# Side-chain replacements in a minibinder against a Fusobacterium Panacea domain protein

The target was the antitoxin SocA-like Panacea domain-containing protein from Fusobacterium. Its site was mostly helical, with nonpolar side chains bordered by charged residues and histidines.

Target sequence: MEKIVDIAKYLSKKYFSEKGELIDEMKLHKITFFIQKESFSRYGEPMFEEDFEGWKLGPVCRAIRKDFEKIQKFKDKVFLEKENIEIVDFIFEKYKDMNSYELSHLTHLEYSWIKSRIGIENGENGNVIISKEDIFLDAKELNS

Starting minibinder, 77 residues: MSESYKKARKAFKNSKKIKKYKKEFVKTGDKEGEAKAFREIKKIVIKYGKNPKDQYEILIELFKEFLEEVKELIKKQ

The binder met the site with its third and fourth helices. Binder Ala35, Phe38, Tyr56, Leu59, Ile60 and Phe63 covered a target surface that included Leu109, Tyr111, Ile114, Ile118 and Leu137. Binder Lys31, Glu32 and Glu34 formed salt bridges, while Pro52 and Gln55 touched target His105.

Every structure and every gain, loss or lack of change described here was estimated by computation, not measured. Each mutant was built from and compared with the working design, the best sequence up to that point.

1. E32D was predicted to be neutral. Binder Glu32, on helix 3, had both rested against target Lys140 and formed a salt bridge with it. The shorter aspartate kept only the bridge, suggesting that the extra packing mattered little. Glu32 stayed.

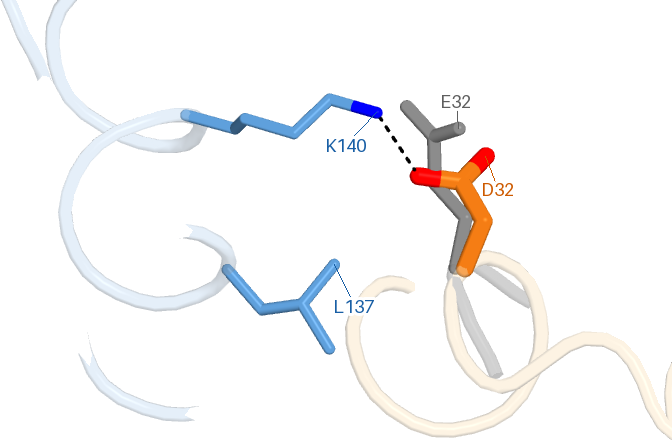
E32D beside target Leu137 and Lys140, with the old side chain gray, the new one orange and target residues blue. Dashes in these pictures mark polar contacts in a single prediction; only those that persist from model to model count as bonds in the text.

2. E32N+L67F was predicted to be strongly deleterious. Asparagine reduced the salt bridge with target Lys140 to a hydrogen bond. On helix 4, Leu67 had grazed target Ile118, whereas Phe67 found no stable partner, and binder Phe38 also lost target Leu109. The missing charge may have contributed, but neither replacement was tested alone.

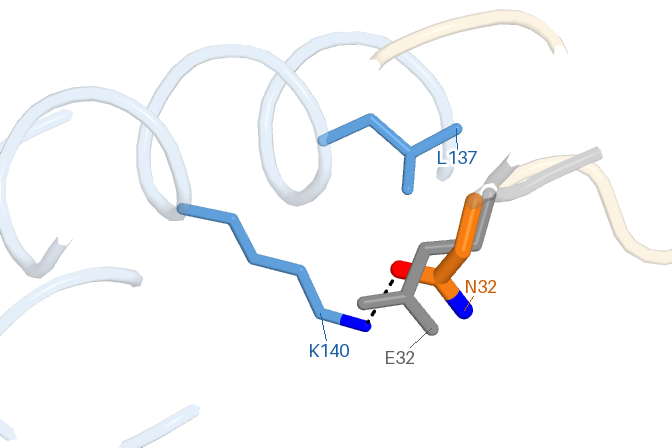
E32N with target Leu137 and Lys140.

3. The pair E34D+K42G was predicted to be severely damaging, and the binder could no longer be placed reliably. Binder Glu34 had hydrogen-bonded to target Tyr111 and paired with Lys115, while binder Lys42 had lain against target Leu109. Aspartate may have been too short, and glycine may have loosened helix 3 as well as removing a contact.

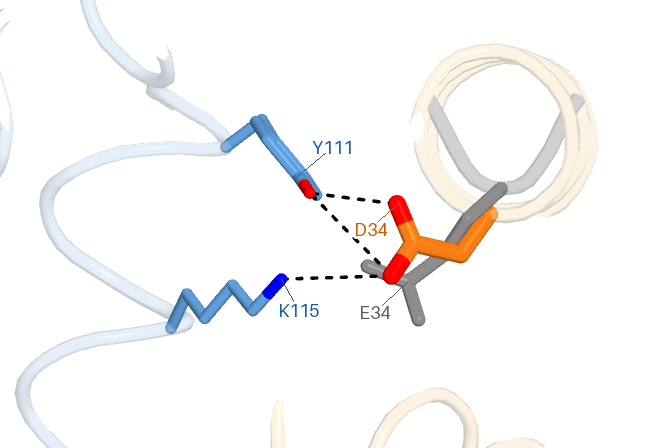
E34D near target Tyr111 and Lys115.

4. K31I+E40R was predicted to be deleterious. Isoleucine preserved the packing of binder Lys31 against target Leu137 but could not replace its salt bridges to Glu133 and Asp134. Binder position 40 made no lasting contact in either form, so the lost bridges were a plausible, unproven cause.

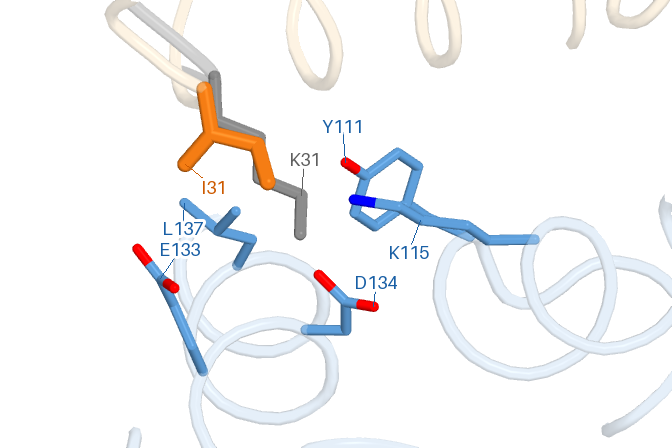
K31I among target Lys115, Glu133, Asp134 and Leu137.

5. F38R was predicted to be highly damaging, leaving no dependable model of the complex. Binder Phe38, on helix 3, had nestled among target Leu109, Glu110, Tyr111 and Ile114. This largely nonpolar pocket probably could not compensate for stripping water from a charged group.

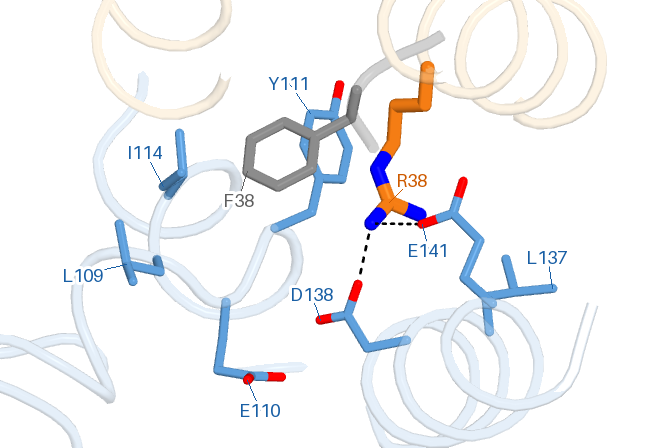
F38R with target Leu109, Glu110, Tyr111 and Ile114.

6. For K31E+P52Y, the predicted effect was deleterious. Reversing the charge at binder position 31 turned target Lys115 into a salt-bridge partner, but sacrificed the bridges to Glu133 and Asp134 and put like charges together at Asp134. Tyr52, on helix 4, lay against target His105 as proline had, while binder Phe38 and Phe63 each lost some packing.

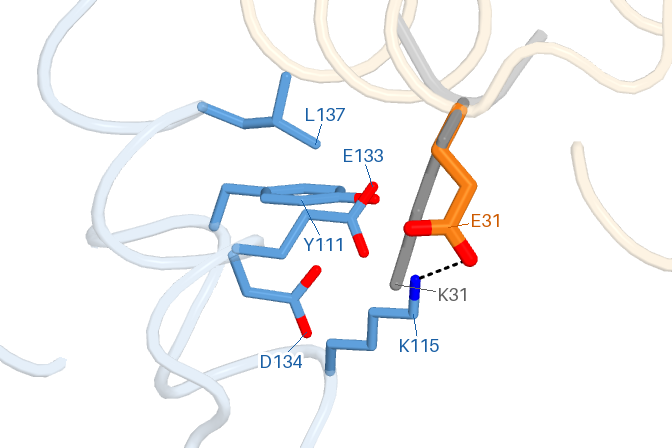
K31E beside target Lys115, Glu133 and Asp134.

7. E32H+F63Y was predicted to be very damaging. Histidine still touched target Lys140, but without a salt bridge. On helix 4, Phe63 had contacted target Tyr111, Ile114 and Lys115, whereas tyrosine met Ile114 and Ile118. Its hydroxyl may have displaced the ring, although either replacement could have caused the decline.

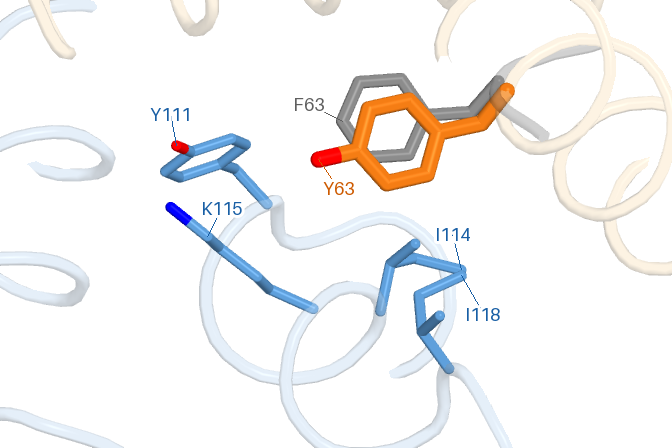
F63Y with target Tyr111, Ile114, Lys115 and Ile118.

8. K31S+P52Y was predicted to be damaging. The small serine only brushed the target and formed no bridges to its Glu133 and Asp134, while binder Tyr52 again met target His105. Every mutant lacking Lys31 had fared worse, which suggested a role for the lysine, though each carried a second replacement.

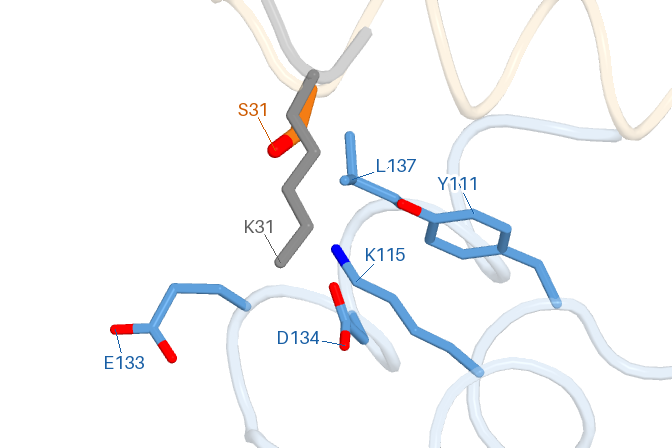
K31S near target Tyr111, Lys115, Glu133, Asp134 and Leu137.

9. K36Q+K42R was predicted to be beneficial and became the working design. Binder Lys42 had simply leaned on target Leu109. Arginine, with its broader array of hydrogen-bond donors, also engaged that residue's backbone and paired with target Glu141. Binder position 36 had no stable contact before or after, making Arg42 the likelier contributor, though it was not isolated.

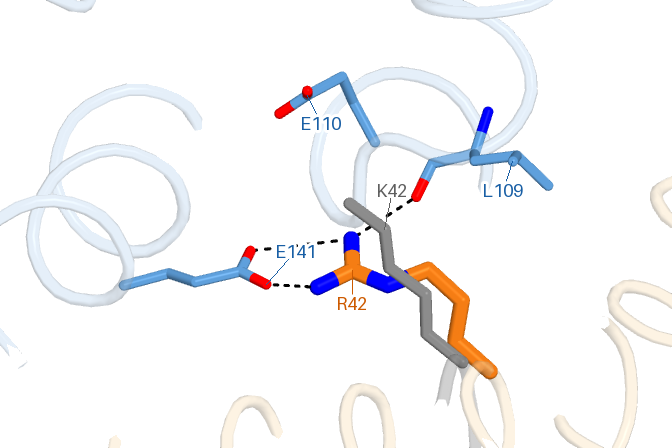
K42R with target Leu109, Glu110 and Glu141.

10. R39F was predicted to be tolerated, with no clear gain, and was not kept. Arg39, on binder helix 3, had hydrogen-bonded to the backbone of target Leu137 and touched Glu141. Phenylalanine retained the Glu141 contact and exchanged the bond for packing against target Tyr111, apparently an even trade.

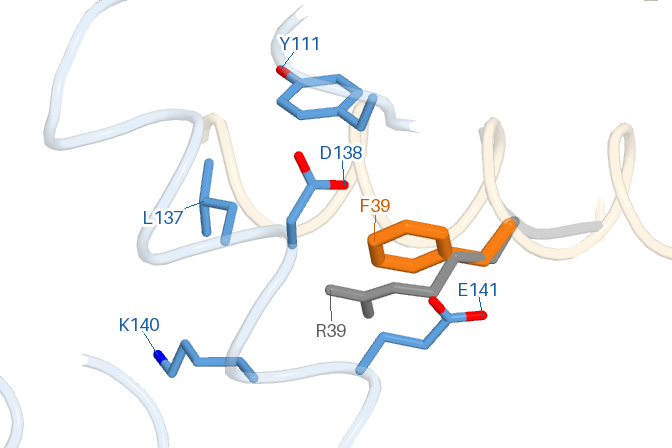
R39F beside target Tyr111, Leu137 and Glu141.

11. R39F+I60M was predicted to be advantageous, and both replacements were carried forward. Binder Phe39 again met target Tyr111 and Glu141, while Met60, on helix 4, touched target Ile114 as isoleucine had. Since R39F alone was neutral, methionine appeared to make the difference, at least alongside Phe39. Its flexibility may have improved the fit, but its own contacts did not show why.

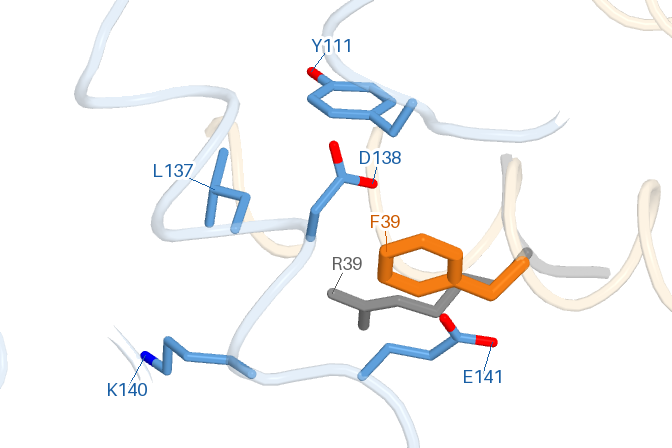
R39F with target Tyr111, Leu137, Asp138 and Glu141.

12. E34M+I46V was predicted to be deleterious. Methionine stayed against target Tyr111 but lacked the carboxylate that had bonded to it and to Lys115. Binder Lys31 also lost its hold on target Asp134 and Leu137. Binder position 46 made no persistent contact, so the missing polar interactions seemed the likelier explanation.

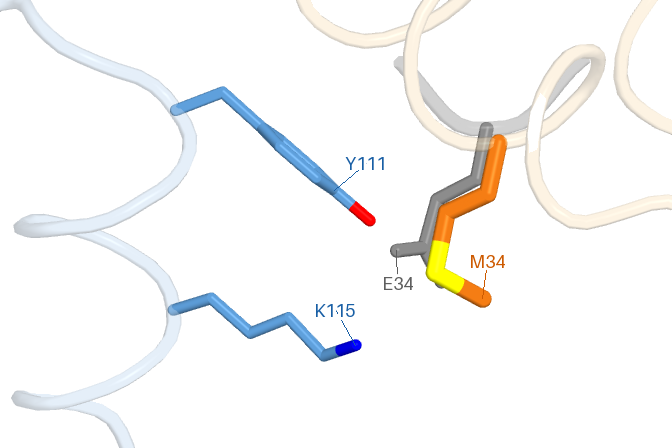
E34M beside target Tyr111 and Lys115.

13. The single replacement F63L was predicted to be strongly deleterious. Leucine reached only target Ile114, where the ring had also covered Tyr111 and Lys115, and binder Lys64 lost target Ile118. Hydrophobicity alone was apparently insufficient without the ring's size and flat shape.

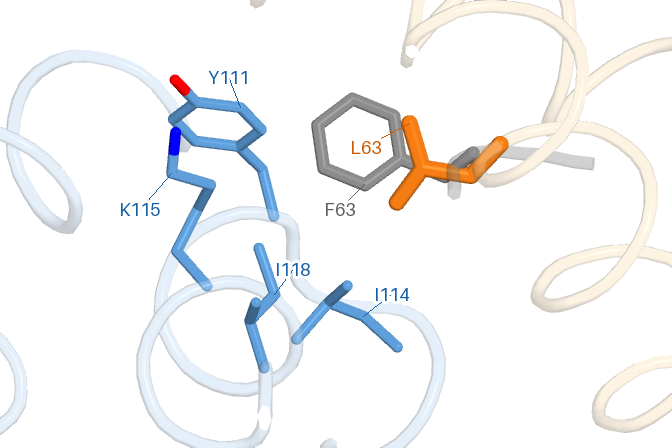
F63L among target Tyr111, Ile114, Lys115 and Ile118.

14. With R42K+P52N, the prediction was neutral, and the working design stood. Lysine gave up the backbone hydrogen bond to target Leu109 but kept the packing and the Glu141 salt bridge. Binder Asn52 added a hydrogen bond to target His105. The two changes may have offset each other, or each may have mattered little.

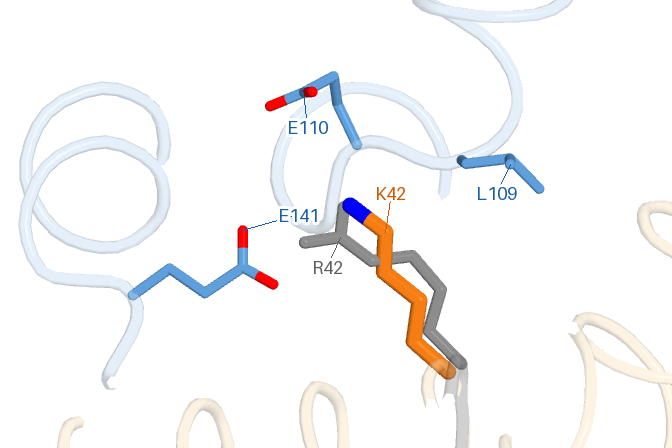
R42K near target Leu109, Glu110 and Glu141.

15. Y56E was predicted to be beneficial and entered the working design. Tyr56, on binder helix 4, had rested against target His108, Trp113 and Ile114. Glutamate instead packed against target His105 and His108 and hydrogen-bonded to both. Histidines can donate hydrogen bonds to a carboxylate, which probably suited this polar edge better than the aromatic ring did.

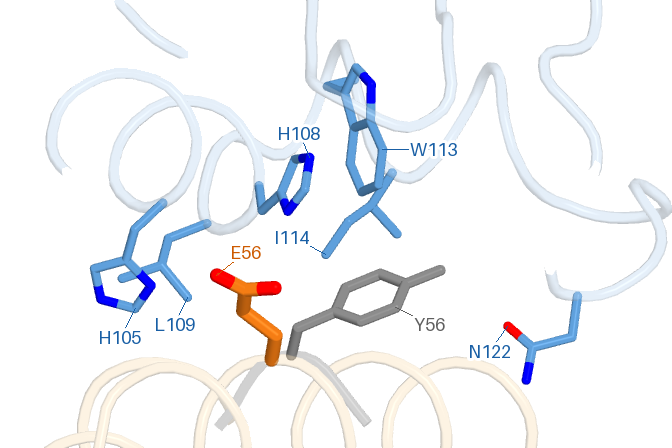
Y56E with target His105, His108, Trp113 and Ile114.

16. F38D was predicted to be severely deleterious, and no reliable binding arrangement emerged. A short, charged aspartate was a poor substitute for the ring lying among target Leu109, Glu110, Tyr111 and Ile114. Together with F38R, this suggested that the pocket disfavored charge of either sign.

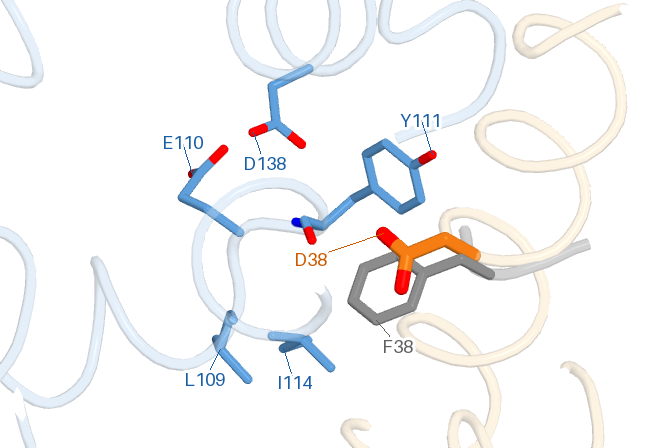
F38D among target Leu109, Glu110, Tyr111 and Ile114.

17. R42K+K71E was predicted to be neutral and was not adopted. Lysine matched arginine's packing and backbone bond at target Leu109 and formed the Glu141 salt bridge, which binder Arg42 by then lacked. Position 71, on binder helix 4, had no lasting target contact with either charge. Either basic residue thus seemed serviceable at position 42.

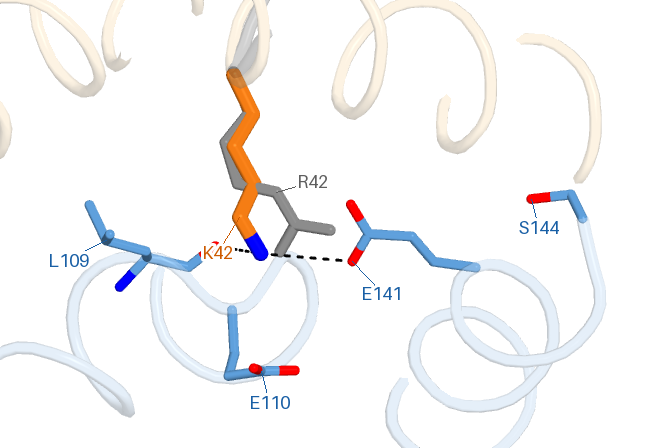
R42K with target Leu109, Glu110, Glu141 and Ser144.

18. Q36Y+L67Y was predicted to be tolerated without benefit, so the working design was unchanged. Binder Tyr36 only skimmed target Lys140, and binder Tyr67 met target Ile118 as leucine had. Elsewhere, binder Met60 and Phe63 gained packing while Phe39 and Phe63 lost target Tyr111, shifts that may have balanced out.

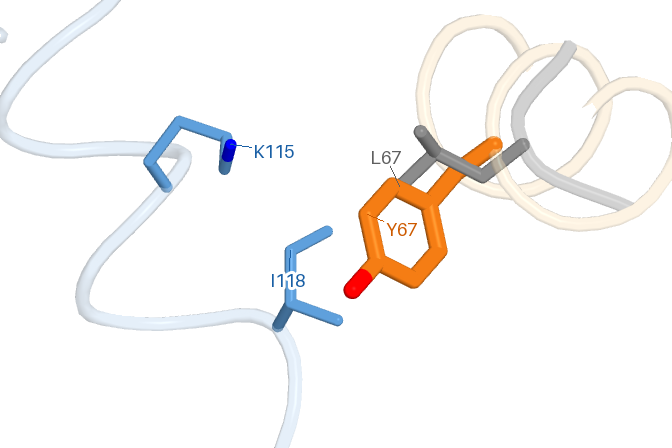
L67Y beside target Lys115 and Ile118.

The best design overall carried K36Q+R39F+K42R+Y56E+I60M. Together these replacements were predicted to be highly advantageous relative to the start, and the interface was modelled with confidence.

Final sequence: MSESYKKARKAFKNSKKIKKYKKEFVKTGDKEGEAQAFFEIRKIVIKYGKNPKDQEEILMELFKEFLEEVKELIKKQ

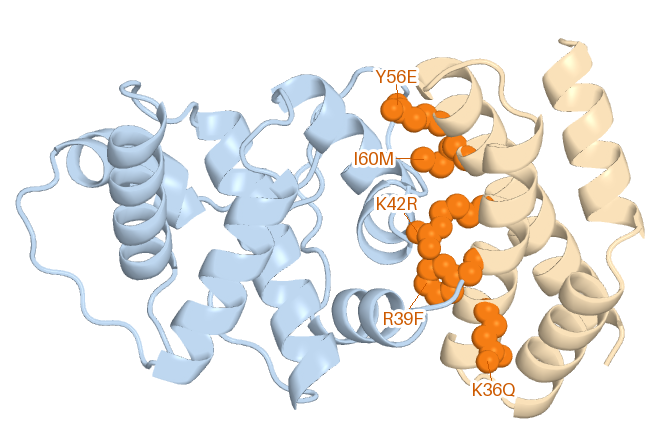
The final complex, with the target pale blue, the binder pale orange and side chains that differ from the start as orange spheres.

The predictions favored a binder with phenylalanines at positions 38 and 63, both covering target Tyr111 and Ile114, supported by nonpolar Ala35, Phe39, Leu59 and Met60. Around this core, they favored matched polar partners: binder Lys31 for target Glu133 and Asp134, an acid at position 32 for target Lys140, and Glu34 for target Tyr111 and Lys115. They also favored arginine or lysine at binder position 42 beside target Leu109, and glutamate at position 56 for target His105 and His108. Binder positions 36 and 71 appeared permissive.

The clearest things to avoid were a charge at binder position 38 and a leucine in place of the ring at 63. Evidence from paired replacements also argued against tyrosine at 63 or 52, glycine at 42, shortening or neutralizing Glu34, and giving up the original charges at 31 and 32.